A tryptophan, with its broad aromatic ring, sits on a strand of our target, a phage head-tail joining protein from Lactobacillales. The surface around it mixes hydrophobic side chains with acidic ones, and our candidate partner is an 88-residue minibinder. All structures and binding effects here are computed; none is measured in a laboratory.

Target: MATFFVERYAEVGLNRLKEPIYQWQRDSDPVNGWFDMLTGDEASSTNSFIAESSHIFVTEDVTLDVSSQCRLYNNKSGLTFEITYVDNPVELDHHLEIYCKRVV

Starting binder: GERVVEARALPYGGPPSQARHYLVRVQPADTDDPRARRGVVLVDRDDPTAPDLVRRLRAKGRYTVYEIDPPLRTPREARAFMRELLRQ

The predicted pose of the binder on its target:
Amino acid sequence: MATFFVERYAEVGLNRLKEPIYQWQRDSDPVNGWFDMLTGDEASSTNSFIAESSHIFVTEDVTLDVSSQCRLYNNKSGLTFEITYVDNPVELDHHLEIYCKRVV
Amino acid sequence: GERVVEARALPYGGPPSQARHYLVRVQPADTDDPRARRGVVLVDRDDPTAPDLVRRLRAKGRYTVYEIDPPLRTPREARAFMRELLRQ
């Protein structure tokens, strides 16, 4: 079981010229789930976003507001992962599969 | 005929590395149109999550459910299994 925080790129204010300032904002509530490396079999996927991913995060919080515009932060490792694809597999409404790759 | 175009683990109540179910997509051999694809879920009938997964899949009605025995351990095995079924 692993814990991540969703980060969102959001407007946080205006500069002195009234232009928006954007910053990554970290959610305060953690998300728990399973975090695994993808195998080579996923690299052969016809979904190019899955094929470029290195990891998958699986969470049963199906109501989580998350998209490929977000990223995942692990506060124990300090690592950040860019989300490439979010799937509700077979529309089961049971869990989310969040495909991601490490931010270099 | 039909060809396998995707095979991947389908986690259900556990980590992806221990998944016992698989989603396989197949397509008519004579087209690359993704709208012609159909889905097959290979369910390990001995997995404790199998009854609930099968129930949810059948309620949706959009996927062929095939119960597997013995279990498959990798997406490569799922692809090979599905290819053999399609050859028949």
């Amino acid at each position: 079981m692993a814990t991540f925080f969703v980060e969102r790129y959001a407007e946080v204010g205006l500069n002195r010229l009234k232009e928006p300032i954007y910053q990554w904002q970290r959610d305060s509530d953690p998300v728990n789930g399973w975090f695994d490396m993808l195998t080579g079999d996923e690299a052969s996927s016809t979904n190019s976003f899955i094929a470029e991913s290195s990891h998958i995060f699986v969470t049963e919080d199906v109501t989580l507001d998350v998209s490929s515009q977000c990223r995942l932060y692990n506060n124990k490792s300090g690592l950040t992962f860019e989300i490439t694809y979010v799937d509700n597999p077979v529309e089961l409404d049971h869990h989310l599969e969040i495909y991601c790759k490490r931010v270099v | 005929g039909e060809r396998v175009v995707e095979a991947r683990a389908l986690p259900y109540g556990g980590p992806p590395s221990q998944a016992r179910h698989y989603l396989v997509r197949v397509q008519p051999a004579d087209t690359d149109d993704p709208r012609a694809r159909r889905g097959v879920v290979l369910v390990d009938r001995d997995d404790p999550t199998a009854p609930d997964l099968v129930r949810r899949l059948r309620a949706k009605g959009r996927y062929t459910v095939y119960e597997i025995d013995p279990p498959l351990r990798t997406p490569r095995e799922a692809r090979a299994f599905m290819r053999e079924l399609l050859r028949q």

Each variant makes swaps in the template, the best binder so far, and replaces it only by doing better. The first template is the starting binder, which has no reliable modelled position on the target.

Q: What happens with Gly14Leu in a loop and Lys60Phe in the first helix?

A: Computed binding goes down. Both swaps add hydrophobic bulk, but neither version docks convincingly, so no contacts explain the decline.

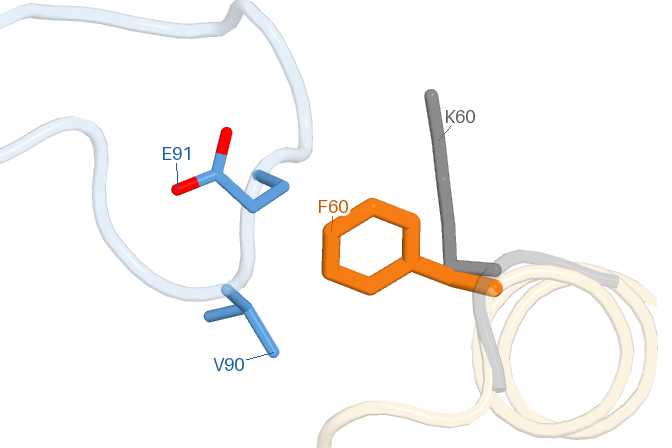
Lys60Phe near target Val90 and Glu91, with the old binder overlaid on the new pose, the old side chain gray, the new one orange and target residues blue. Dashes in these pictures mark polar contacts in a single prediction; some don't hold up in repeat predictions, and the text doesn't count them.

Q: What about two loop swaps, Pro15Met and Arg62Phe?

A: The predicted effect is negative. A rigid proline and a positive charge give way to greasy side chains, and the binder remains unplaced.

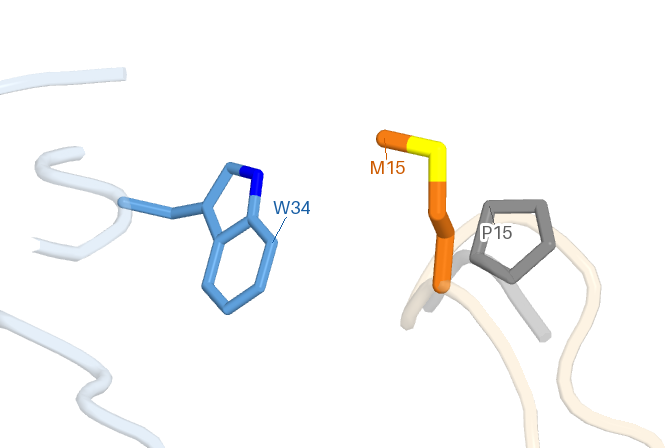
Pro15Met near target Trp34, with the old binder overlaid on the new pose.

Q: How do Ser17Asp and Arg62Ile, also in loops, fare?

A: They are predicted to diminish binding. A more negative binder may suit this acidic site poorly, though there is no dependable pose to check.

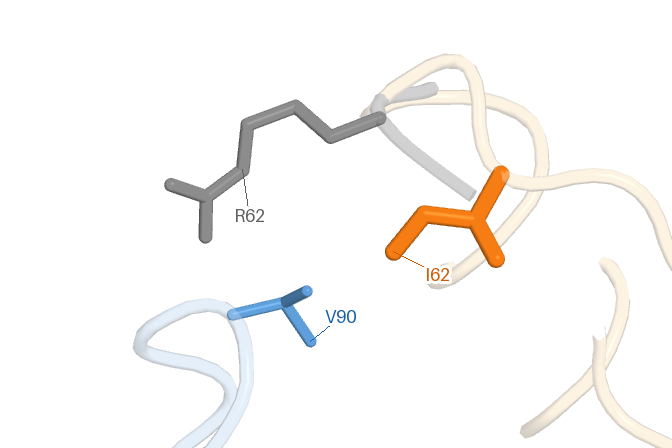
Arg62Ile near target Val90, with the old binder overlaid on the new pose.

Q: And Ser17Val with Leu57Phe in the first helix?

A: The pair is predicted to be harmful. A hydroxyl goes and an aromatic ring arrives, with the docking still uncertain.

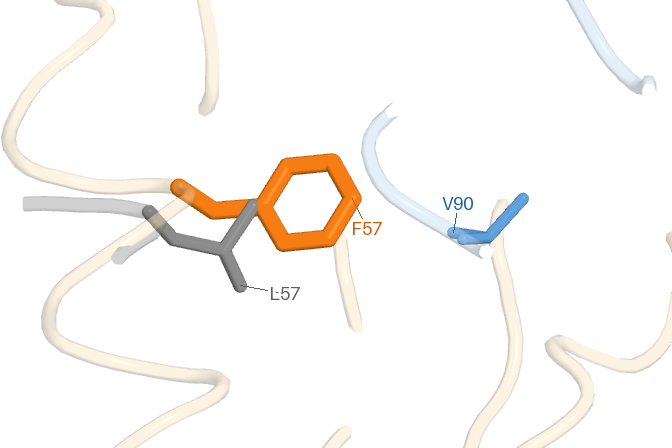
Leu57Phe near target Val90, with the old binder overlaid on the new pose.

Q: What comes of Glu6Asp in the first strand, together with Leu57Ala?

A: Computed binding goes down. Both side chains shorten, but without a settled pose the cause is unclear.

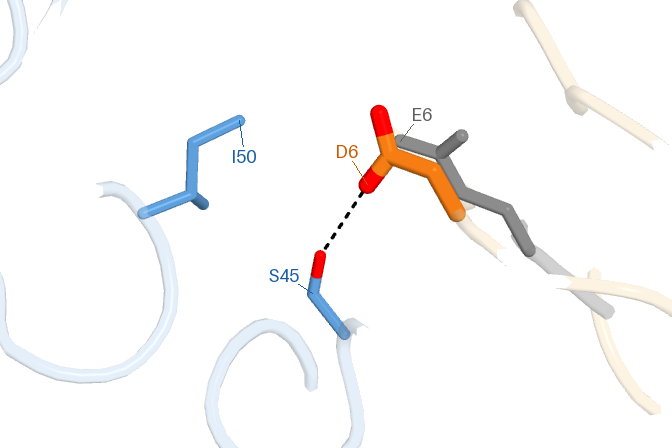
Glu6Asp near target Ser45 and Ile50.

Q: What about Leu23Val in the second strand and Arg73Pro in a loop?

A: This variant is predicted to boost binding and becomes the template. A well-defined pose appears, with binder Val23 against target Val90, a natural hydrophobic match. Binder Pro73 makes no lasting contact, though it might stiffen its loop. Either swap could be responsible.

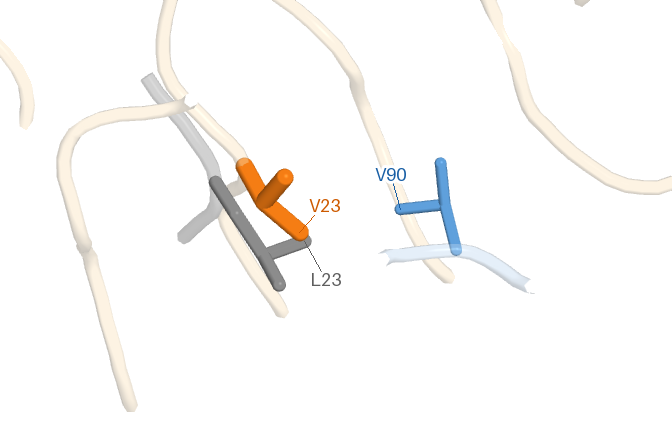
Leu23Val beside target Val90.

Q: How do the aromatic loop swaps Tyr12Phe and Tyr63Trp fare?

A: The modelled interface deteriorates. In the template, binder Tyr12 rests on target Leu92 and His94, and binder Tyr63 on target Val90. The pose now becomes uncertain, perhaps through the missing hydroxyl or the larger ring.

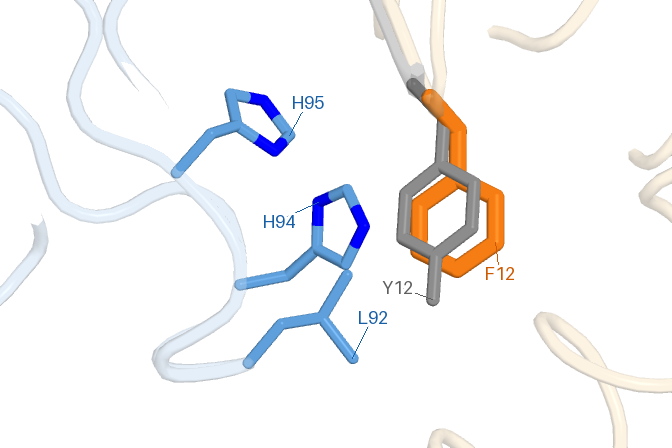
Tyr12Phe near target Leu92, His94 and His95.

Q: What follows from Arg62Lys, with Arg76Phe in the second helix?

A: The pair is predicted to be harmless, leaving the template as it is. Binder Lys62 keeps arginine's salt bridge to target Glu91, so either positive group seems to serve. Binder position 76 loses its bridge to target Asp41 at no apparent net cost.

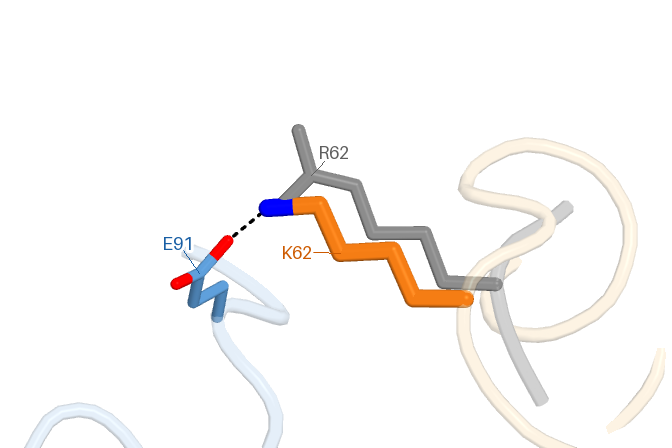
Arg62Lys beside target Glu91.

Q: And the loop swaps Pro16Thr and Tyr63Phe?

A: Computed binding goes down sharply, and the binder loses its defined position. Binder Pro16 had nestled against target Trp34, Asp36, Ile56 and Val58. Threonine, more polar and less rigid, may fit this largely hydrophobic patch badly, although the lost tyrosine hydroxyl could contribute.

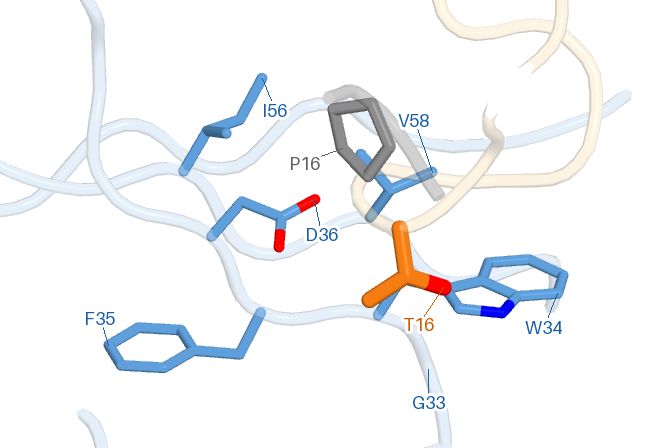
Pro16Thr overlaid on the earlier pose, near target Trp34, Asp36, Ile56 and Val58.

Q: What do Arg8Glu in the first strand and Gly14Ile do?

A: The predicted effect is strongly negative, with no reliable docking. Binder Arg8 had lain against target Ile50 and formed a salt bridge with target Asp87, which glutamate would probably repel. Binder Gly14 only grazed target Trp34, but isoleucine could strain the loop.

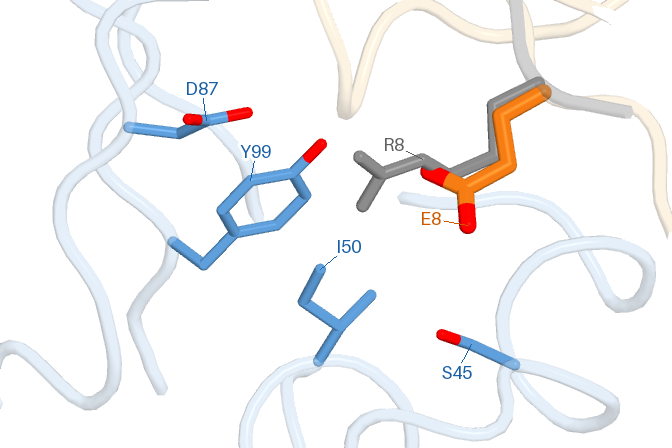
Arg8Glu overlaid on the earlier pose, near target Ile50 and Asp87.

Q: What if the first helix takes Leu53Phe and Lys60Gly?

A: The modelled interface deteriorates greatly, and the pose is lost. Both original residues touched target Leu92, and the lysine also made a salt bridge to target Asp93 and a hydrogen bond to the backbone of target Glu91. Glycine cannot supply those side-chain contacts and tends to weaken helices, while phenylalanine may crowd its neighbours.

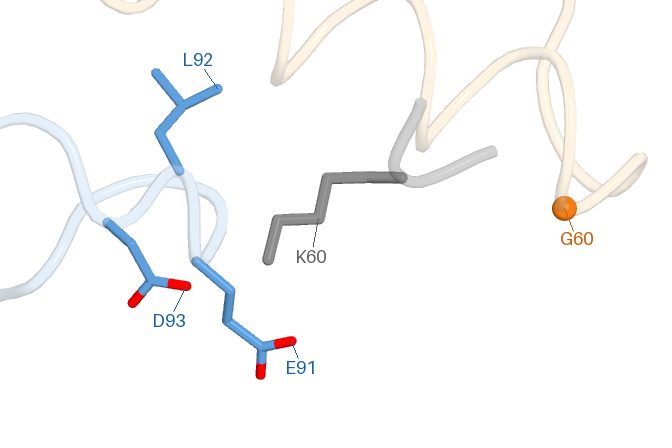
Lys60Gly overlaid on the earlier pose, near target Glu91, Leu92 and Asp93.

Q: How about Ser17Tyr with Lys60His?

A: They are predicted to diminish binding severely, leaving no clear pose. Binder Ser17 had hydrogen-bonded to target Asp36 through both backbone and side chain, an arrangement tyrosine is probably too large to copy. Histidine, shorter than lysine and mostly neutral, seems a poor partner for target Asp93.

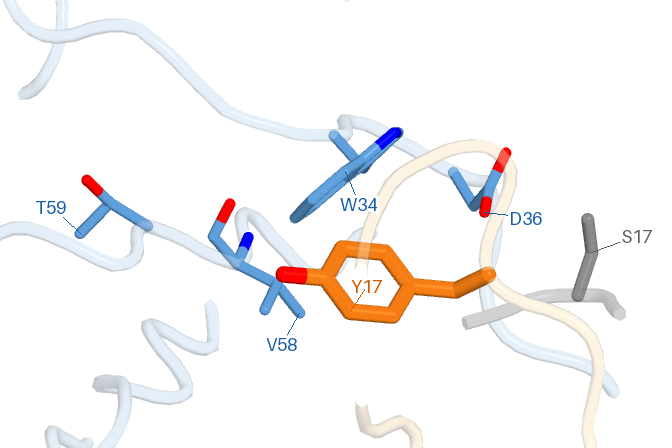
Ser17Tyr overlaid on the earlier pose, near target Trp34, Asp36 and Val58.

Q: What happens with Leu10Val and Tyr63Val, both in loops?

A: Computed binding goes down steeply, and docking becomes uncertain. Binder Leu10 had reached target Pro89 and Leu92, and valine may fall short. The binder also gives up the ring that met target Val90, so the blame cannot be assigned.

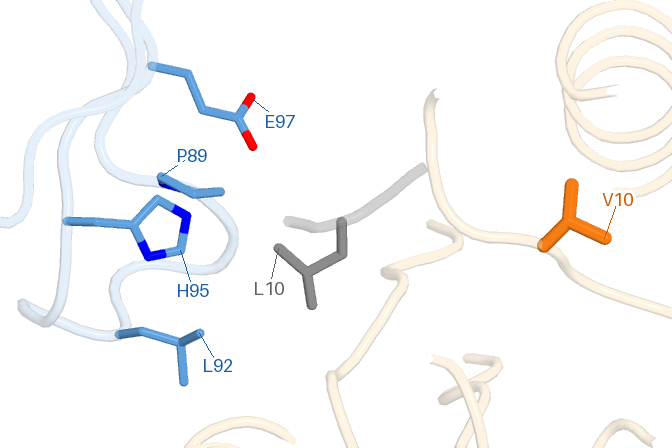
Leu10Val overlaid on the earlier pose, near target Pro89 and Leu92.

Q: And Ala9Arg in the first strand, with Tyr63Ala?

A: The modelled interface improves, and both swaps are carried forward. Binder Ala9 only brushed target Glu97, whereas arginine forms a salt bridge with target Glu42. Binder Ala63 still meets target Val90, now joined by binder Val41, suggesting that the ring is dispensable here. The gain belongs to the pair, and comes despite binder Lys60 losing its hydrogen bond to target Glu91.

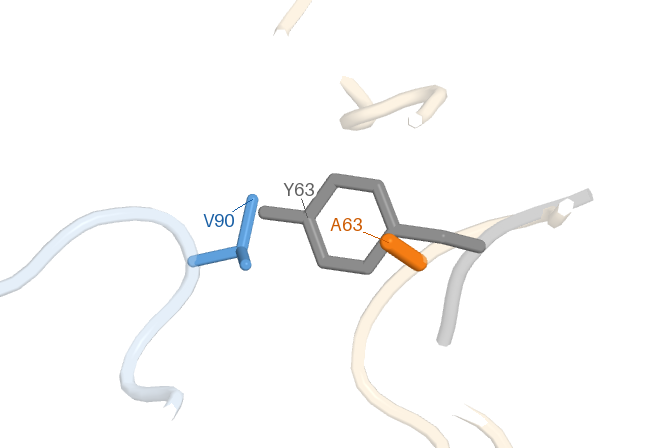
Tyr63Ala beside target Val90.

Q: What comes of Pro11Asp in a loop and Arg56Ala in the first helix?

A: They are predicted to be very harmful, and no convincing pose remains. Binder Pro11 had sat against target Val58 and Glu97, its backbone hydrogen-bonded to target His95. Aspartate would bring like charges together there, while alanine removes the long side chain that lay along target Leu92 and His94.

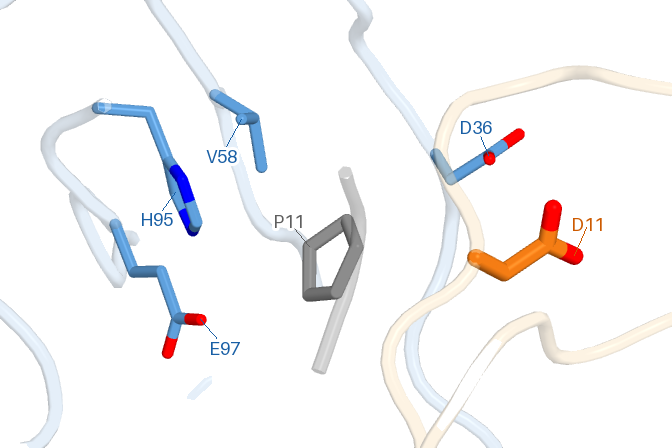
Pro11Asp overlaid on the earlier pose, near target Val58, His95 and Glu97.

Q: What about Pro11Leu with Arg62Tyr?

A: The predicted effect is strongly negative, with the placement unreliable. Leucine is hydrophobic but lacks proline's backbone constraint, which may shape this loop. Tyrosine also cannot replace the salt bridge from binder Arg62 to target Glu91, so either loss could matter.

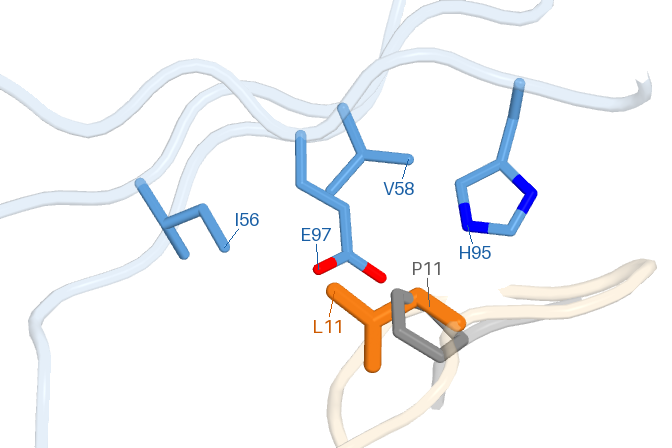
Pro11Leu near target Ile56, Val58, His95 and Glu97.

Q: How does Arg25Glu in the second strand fare alongside Leu57Ala?

A: Computed binding goes up, making this the template. Locally, contact shrinks: binder position 25 loses its faint touch on target Asp87, and Ala57 only skims target Leu92, where leucine had packed. Elsewhere, binder Glu6 gains packing on target Ser45 and hydrogen bonds to it and to the backbone of target Thr46. Meanwhile binder Arg8, Tyr12 and Pro16 lose contacts with target Glu97, Leu92 and Trp34, respectively. A shift in how the binder sits may explain the gain. Leu57Ala appeared earlier in a losing pair, so its partner swap or its template evidently matters.

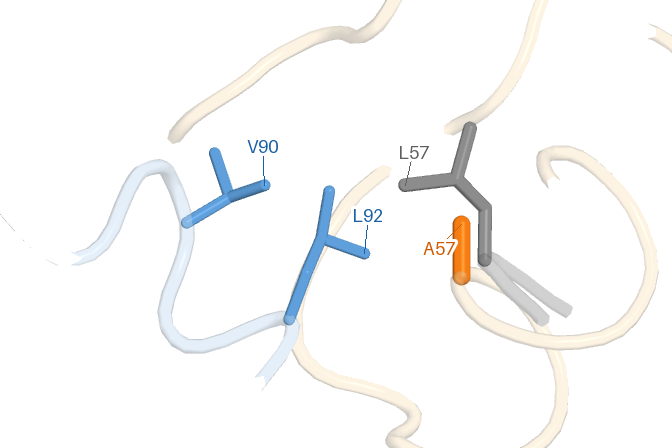
Leu57Ala near target Val90 and Leu92.

Q: What do Glu6Asp and, in the second helix, Glu77Asp do?

A: Computed binding is about unchanged, and the template stays. Binder Asp6 keeps the hydrogen bond and packing with target Ser45, though the bond to target Thr46 goes. Binder position 77 has no persistent contact either way.

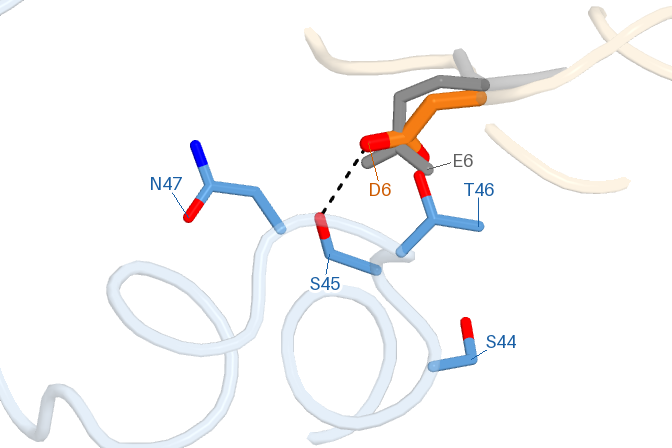
Glu6Asp near target Ser44, Ser45, Thr46 and Asn47.

Q: And Glu6Met with Arg79Lys in the second helix?

A: The modelled interface deteriorates badly, losing its defined pose. Methionine lacks the carboxylate that bonded to target Ser45 and Thr46. That seems the likelier cause, since binder Arg79 only grazed target Ser44, but the swaps are not tested separately.

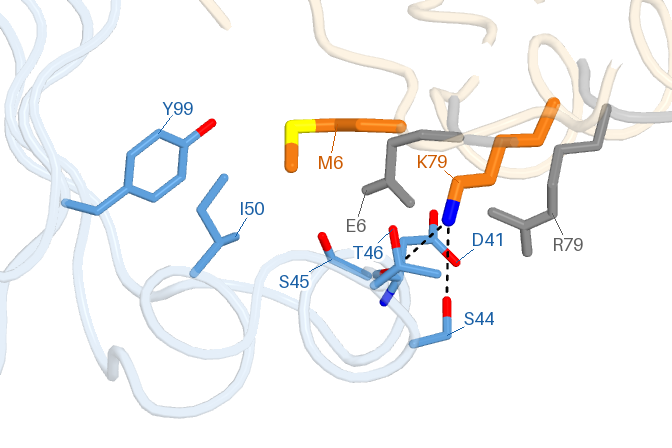
Glu6Met and Arg79Lys near target Asp41, Ser44, Ser45 and Thr46.

The best design carries Ala9Arg, Leu23Val, Arg25Glu, Leu57Ala, Tyr63Ala and Arg73Pro. It has a confidently modelled interface and is predicted to bind far better than the start.

Final binder: GERVVEARRLPYGGPPSQARHYVVEVQPADTDDPRARRGVVLVDRDDPTAPDLVRRARAKGRATVYEIDPPLPTPREARAFMRELLRQ

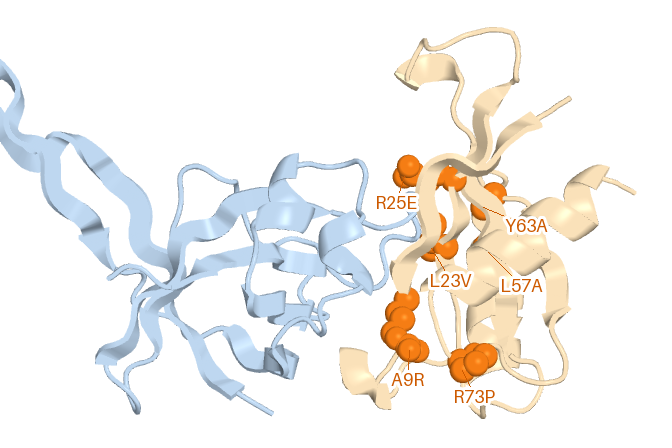
The final complex, with the target pale blue, the binder pale orange and side chains that differ from the start as orange spheres.

What, then, does this target want? The predictions favor a proline-rich binder loop across its strands: Pro11 on target Val58 and Glu97, Pro15 on target Trp34, and Pro16 on target Ile56 and Val58, followed by a small hydrogen-bonding Ser17 at target Asp36.

At the target's own loop, they favor hydrophobic cover. Compact binder Val23, Val41 and Ala63 gather around target Val90, binder Leu10 and Leu53 meet target Leu92, and binder Tyr12 and Arg56 lie against target His94.

They also favor positive side chains at binder positions 8, 60 and 62, facing target Asp87, Asp93 and Glu91, and a carboxylate at binder position 6 for target Ser45. The salt bridges from binder Arg9 and Arg62 are not among the final contacts, so those deserve less weight.

Because every swap comes paired, the cautions are inferences. The predictions argue against acids at binder positions 8 and 11, replacing the contacting prolines, adding bulk at 17, shortening Leu10, and removing the charged groups at 6 and 60.